Designing a minibinder against a histidine phosphatase family protein

Our target is a histidine phosphatase family protein from Thermoplasmata, or possibly one domain of it.

Here is the target sequence: MSKNPAVLPVDEWPRKVVRHTITFVRHGQKNGPGFSADLTEKGRRDAYLAGERIRYPLDLVMASPSPRAISTAMAIREGNGSHAKLVIEEQLAEPGLGMYTDFSDAMRAFFLCIRSIIDENRAETIVAATHNYVVEYVAEVFRCRNAEPGLLEGITVNLEDFFQVCESL

And here is the starting binder: VDLEEARDRFIERLWRRFEKFKKESDSGGESPESREEMVDLIPYVIDLYERFGKKNKLIQKLYAFIKAKVPPEYF

Computed backbone of the complex, before any changes:
Amino acid sequence: MSKNPAVLPVDEWPRKVVRHTITFVRHGQKNGPGFSADLTEKGRRDAYLAGERIRYPLDLVMASPSPRAISTAMAIREGNGSHAKLVIEEQLAEPGLGMYTDFSDAMRAFFLCIRSIIDENRAETIVAATHNYVVEYVAEVFRCRNAEPGLLEGITVNLEDFFQVCESL
Amino acid sequence: VDLEEARDRFIERLWRRFEKFKKESDSGGESPESREEMVDLIPYVIDLYERFGKKNKLIQKLYAFIKAKVPPEYF
Repeated sequence: MSKNPAVLPVDEWPRKVVRHTITFVRHGQKNGPGFSADLTEKGRRDAYLAGERIRYPLDLVMASPSPRAISTAMAIREGNGSHAKLVIEEQLAEPGLGMYTDFSDAMRAFFLCIRSIIDENRAETIVAATHNYVVEYVAEVFRCRNAEPGLLEGITVNLEDFFQVCESL
Repeated sequence: VDLEEARDRFIERLWRRFEKFKKESDSGGESPESREEMVDLIPYVIDLYERFGKKNKLIQKLYAFIKAKVPPEYF
């Protein structure tokens, strides 16, 4: 039973970001406002150091199309030392993009999209670099409490639990 | 999983985040990070309102709150 299931600081990554998990993480420090803002030097270094703390090789990194999320995913991969494929996914910037009937349908589409990418890549250890509101979006589905992620904080979900949620949609 | 319940909790969480920002701003204590966060979140909330606002009262209330409380330069 996890004492802090919704938000994980990097200190917890060696223990929690393990084989058969997916982690949705907020990007590192950015150099300004707006979608096009990228990481500061500190943000890139912090993401690299966070990646070093992951003991298992990543086999998939995902990112929102925002430059800061892409840079975060790449820096984590570099720090981990893995050769994971990078998948850029628009729904990591805006869940349910293109769905028009109801926001709950948009939430369903987000999870099924992520599940499909995991399946297609046969991925077992995944980090998805994204935004605070997407982390919170995931946290509410998994009933995590008080999940306002700081920079490079996120929620780690066991893949078995993630797939069970997807099957219940 | 009750996605309608999760949806409502998510929208309420966004509401609480804007309330926190407003309190910080009123006290003169908002950080540069808080301002940057608002610049990122407001376009997302506007998009939610445009796409789902007609059918979702919580999104309507959230949008009304940010229009009333958040300075215009963030729009």

Every structure here is computed, and every binding outcome is inferred from those structures rather than measured.

We begin with L3E and E36N, and their predicted effect on binding, judged against the starting template, is a large reduction. Binder L3, in the first helix, rests against target S104, R108 and L169, while binder E36 only grazes the target. After the swaps, the binder cannot be placed reliably. A charge in leucine's snug position is the likelier cause, though the two swaps are not tested separately. We keep the starting template.

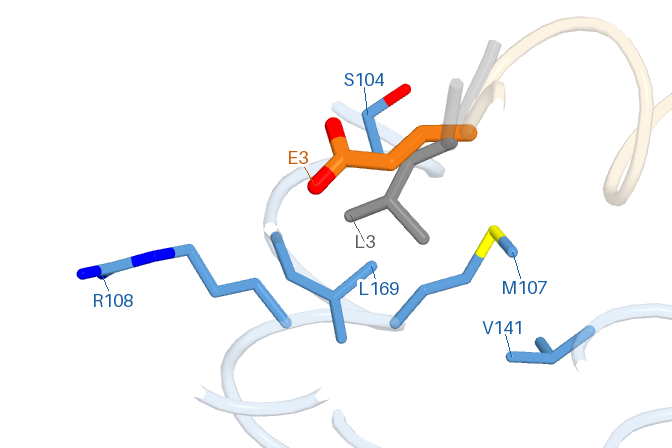
L3E beside target S104, R108 and L169, with the old side chain gray, the new one orange and target residues blue. Only one of the repeated predictions is pictured each time, with dashes for its possible hydrogen bonds; the discussion ignores those that don't recur across predictions.

Round two brings R17I and L41F, and the binder's predicted hold on the target is far looser. Binder R17 forms a salt bridge with target E136, and binder L41, in the second helix, leans on target Y133. Isoleucine cannot make that bridge, and phenylalanine may crowd the tyrosine, but there is no dependable structure to tell us which matters. Neither swap is kept.

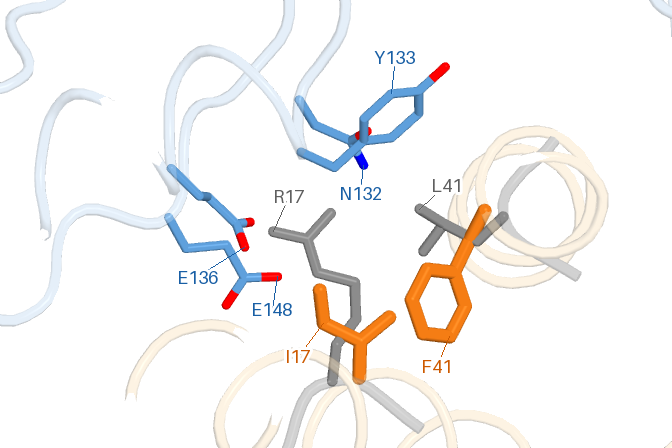
R17I and L41F with target N132, Y133, E136 and E148.

Next is the K20R variant, whose predicted affinity rises relative to the template. Both lysine and arginine at this first-helix position pair with target E148. Around them, binder R13 gains a bridge to that same glutamate and binder R17 settles against it, while binder D40 loses its bridge to target R68. Arginine's broad charged group may help gather the neighbouring side chains around this acidic loop residue. K20R joins the template.

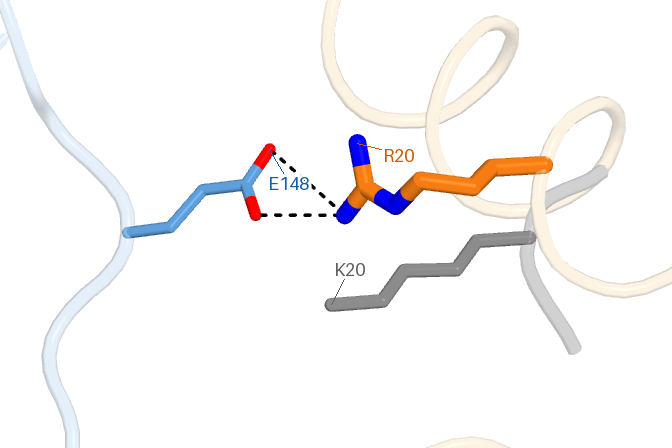
K20R beside target E148.

With E4K, the modelled complex seems about as tightly bound as the template. Binder E4, early in the first helix, lies against target S104, which the lysine only brushes. The bridge from binder R13 to target E148 also goes, at no evident cost. Position 4 apparently tolerates either charge, and the template stays as it is.

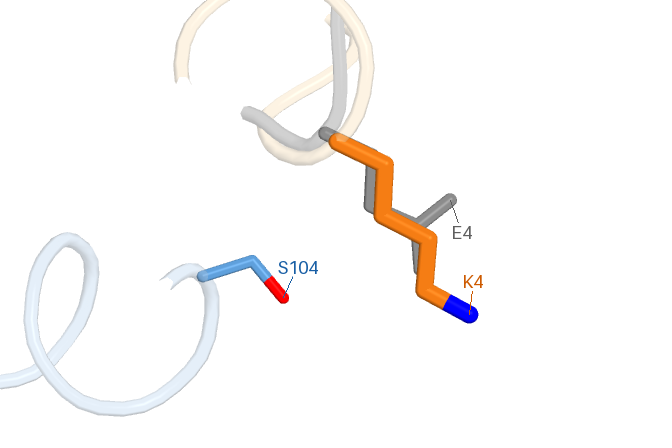
E4K beside target S104.

Round five combines R13V and L14F, and what they produce is much weaker predicted binding. Binder R13 bridges to target E140 and E148 and lies against target A147, whereas binder L14 scarcely reaches target E136. The variant has no convincing bound arrangement. Valine may be too short to cover this patch, or the added ring may not fit, and we discard both.

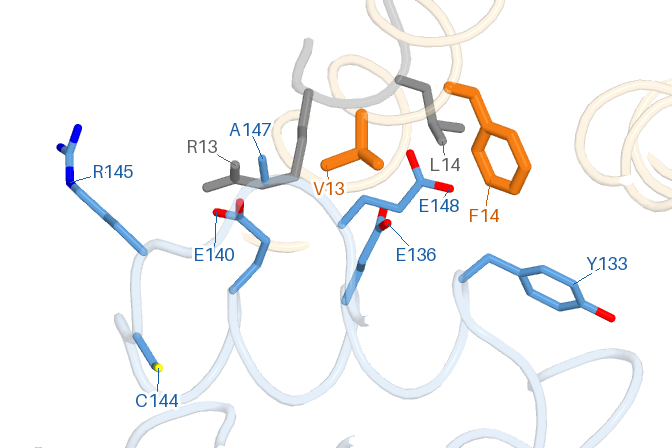
R13V and L14F with target E136, E140, A147 and E148.

The effect of R7W on computed binding, judged against the template, is a large reduction. Binder R7, in the first helix, pairs with target D102 and leans on target F103. Tryptophan still touches F103 but cannot form the salt bridge. Elsewhere, binder F10 loses target F103 and binder F52 loses target Y100, which suggests that the bulky ring disturbs the surrounding aromatic packing. We leave it out.

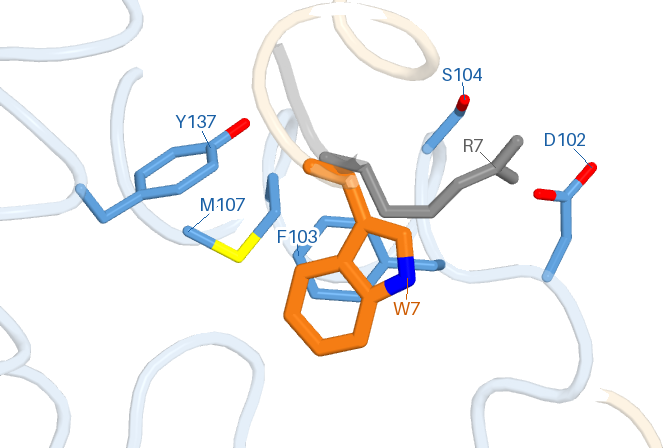
R7W among target D102, F103, S104 and Y137.

Now the change is V1I with K55E, and the predicted hold is looser. At the binder's N-terminal tip, isoleucine meets target V165 just as valine does. In the second helix, binder K55 rests on target T101, which glutamate hardly reaches. That fading contact, or a new negative charge near an acidic surface, could be responsible, but we cannot clear V1I. The template is unchanged.

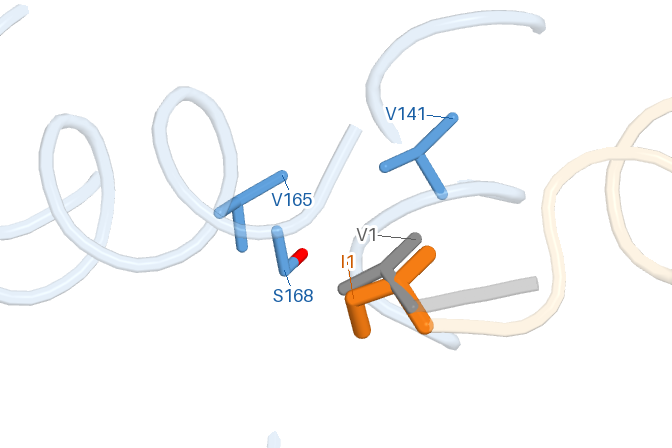
V1I with target V141, V165 and S168.

For the variant carrying E5Q and R9D, expected affinity falls sharply. These first-helix positions complement the target's charges: binder E5 pairs with target R143, and binder R9 pairs with target E140 while hydrogen bonding to its backbone. Glutamine makes no lasting contact, and aspartate sets a negative charge beside E140. Turning attraction into repulsion is a plausible cause, though both swaps may contribute. Neither goes forward.

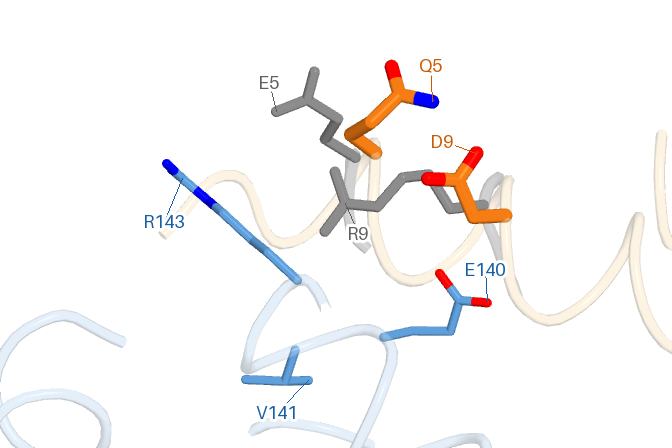
R9D and E5Q with target E140, V141 and R143.

With F10I, the modelled complex seems much more loosely bound. Binder F10 projects from the first helix into a pocket formed by target F103, Y133, E136 and Y137. Isoleucine keeps Y137 and touches target E140, but gives up the rest, and binder R7 loses its bridge to target D102. We can infer that a flat aromatic ring spans this pocket better than a branched aliphatic chain. F10 stays.

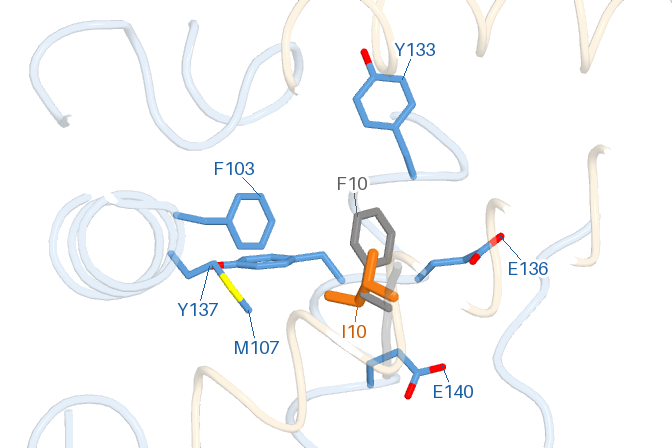
F10I among target F103, Y133, E136, Y137 and E140.

What R7V and R51N produce together is essentially unaltered predicted binding. Valine at binder position 7 gives up the bridge to target D102 but nestles against target F103 and M107. In the second helix, binder R51 pairs with target E94 and bonds to the backbone of target G96; asparagine instead touches target L97 and bonds to the backbone of target G98. The new contacts may offset the lost ones, so neither bridge looks indispensable. We keep the existing template.

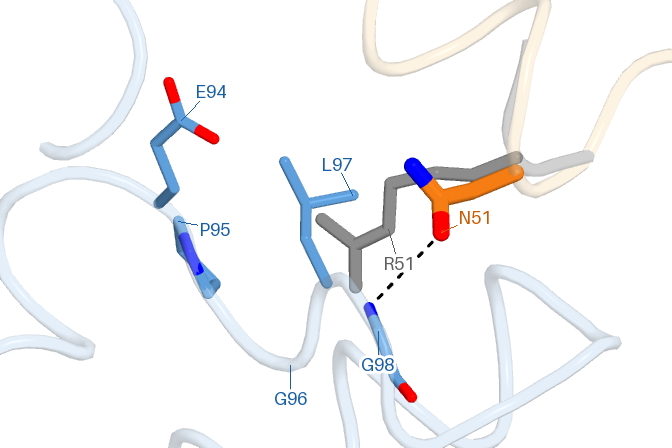
R51N beside the target stretch from E94 to G98.

The predicted effect of R13Y, judged against the template, is about neutral. Binder position 13 surrenders its bridges to target E140 and E148, while the tyrosine hydrogen bonds to target N132 and lies against target Y133, E136 and E148. Nearby, binder R16 picks up target E148 as binder R17 lets go of target E136. A large polar ring can apparently stand in for arginine here, but with no gain, R13 remains.

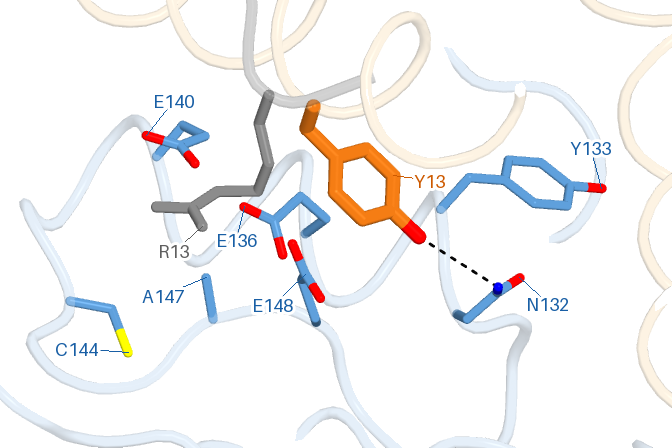
R13Y with target N132, Y133, E136, E140 and E148.

Round twelve pairs R20K with K55M, and the computed hold on the target is looser. Back as lysine, binder position 20 makes no persistent contact, and both it and binder R13 lose their bridges to target E148. Methionine at binder position 55 only skims target T101. This agrees with the earlier preference for arginine at 20, though K55M may share the blame. Both are dropped.

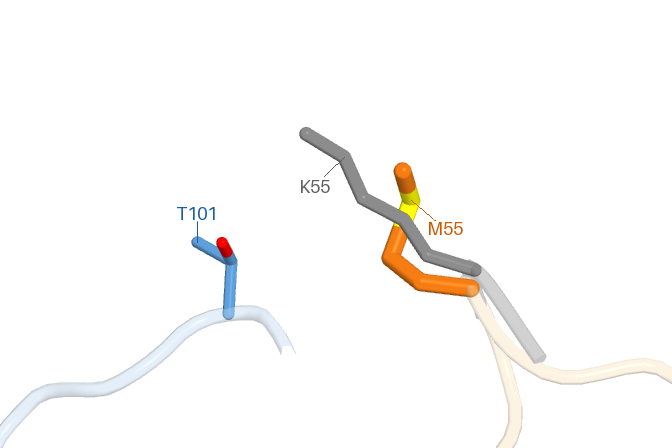
K55M beside target T101.

For the F10V variant, predicted affinity falls relative to the template. Valine touches target E136, Y137 and E140 but misses the rings of target F103 and Y133, and binder L41 also parts from Y133. Again, a branched side chain seems to leave the pocket underfilled. The contacts do not explain why valine costs less than isoleucine. We retain phenylalanine.

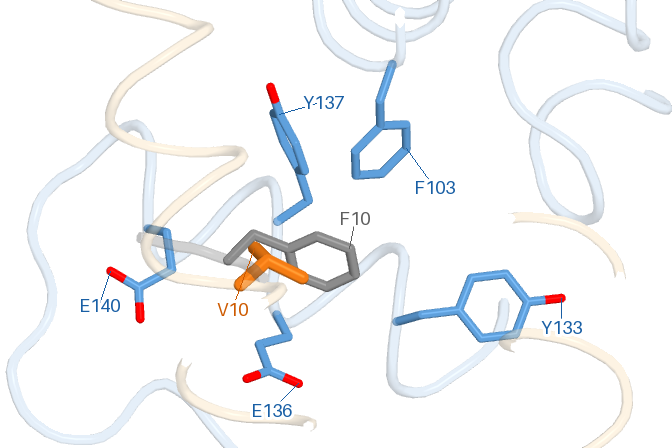
F10V among target F103, Y133, E136, Y137 and E140.

With R7S and P43S, the modelled complex seems far more tightly bound. Serine at binder position 7 gives up the bridge to target D102, stays against target F103, and hydrogen bonds to target S104 and Y137. The backbone of binder L3 also bonds to S104, and binder L14 now reaches target Y133. Some other salt bridges disappear, including the one from binder E5 to target R143.

Perhaps a small polar side chain lets the first helix sit closer, which would fit the poor showing of tryptophan and the tolerance of valine. Binder position 43 has no regular target contact before or after, but removing a proline could steady the second helix, so we cannot credit either swap alone. Both enter the template.

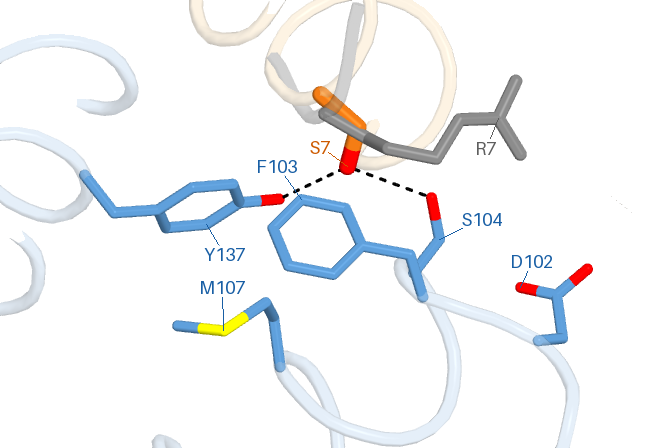
R7S among target D102, F103, S104 and Y137.

What Y44E and N56S produce on this template is much weaker predicted binding. Binder Y44, in the second helix, lies against target Y133, and glutamate still touches it. Binder N56, in a loop, grazes target F103, and serine loses even that, while binder K55 loses a hydrogen bond to target T101. New salt bridges from binder E36 and E37 do not compensate. Trading an aromatic face for a charge may be the main cost, though the contacts do not settle it. We keep neither swap.

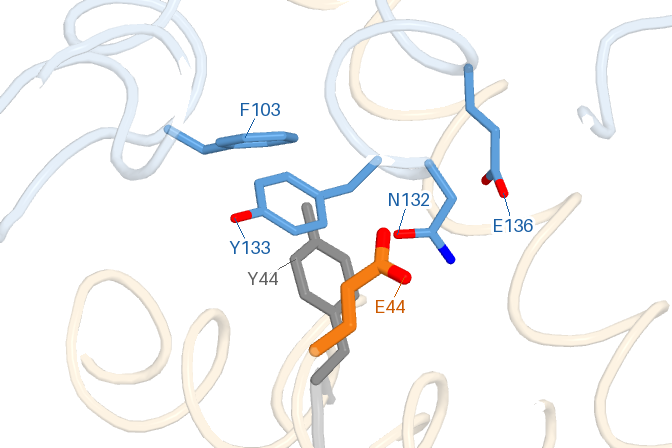
Y44E with target F103, N132, Y133 and E136.

The next change is V1I with D40Y, and the expected hold is looser. Isoleucine preserves the binder tip's contacts with target V165 and S168 and adds target V141. Binder D40, in the second helix, hydrogen bonds to target Y133, whereas tyrosine rests against that ring and bonds to target N132. These contacts offer no clear reason for the decline, a reminder that touching more of the target need not help. The template stands.

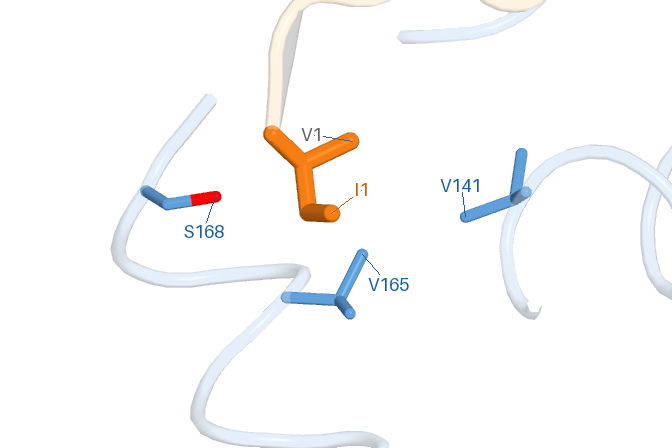
V1I beside target V141, V165 and S168.

Round seventeen brings F10E and L41I, and the predicted hold is far looser. In the template, binder F10 fills its aromatic pocket and binder L41 adjoins target Y133; the variant yields no trustworthy placement. Glutamate would both remove the ring and put a negative charge near target E136. That fits the other losses at position 10, although L41I may add to the damage. Both are rejected.

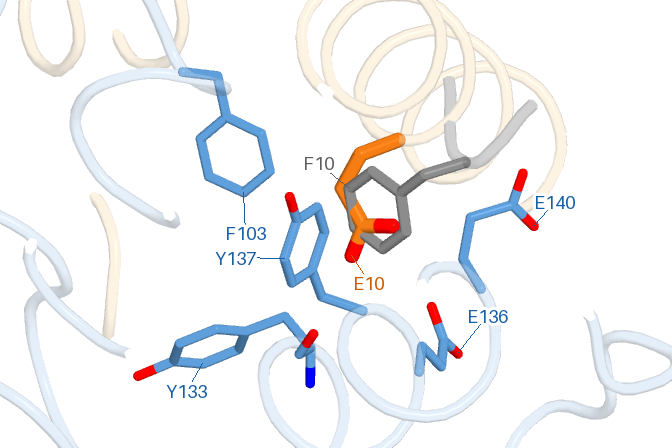
F10E among target F103, Y133, E136, Y137 and E140.

The best design overall is therefore the template from round fourteen. It carries K20R, R7S and P43S, has a confidently modelled interface, and is predicted to bind far better than the starting binder.

Here is its sequence: VDLEEASDRFIERLWRRFERFKKESDSGGESPESREEMVDLISYVIDLYERFGKKNKLIQKLYAFIKAKVPPEYF

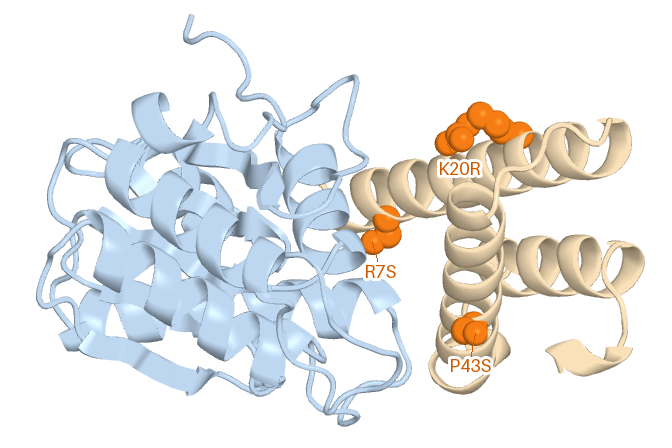
The whole complex, with the target pale blue, the binder pale orange, and the side chains from R7S, K20R and P43S as orange spheres.

So what does this target want? The predictions favor a hydrophobic center, with phenylalanine at binder position 10 among target F103, Y133 and Y137. Around it, binder L14, L41 and Y44 cover target Y133, binder L48 and F52 cover target F103, and binder L3 rests on target R108 and L169. They also favor a small hydrogen-bonding serine at binder position 7, together with serine in place of proline at 43.

Along the target's acidic edge of E136, E140 and E148, the predictions favor arginines at binder positions 9, 13, 17 and 20, although tyrosine serves about as well at 13. The clearest things to avoid are a smaller branched residue at 10 and a bulky ring at 7. The paired swaps also argue, less directly, against negative charges at binder positions 3, 9, 10 and 44, and against short hydrophobic side chains at 13 and 17.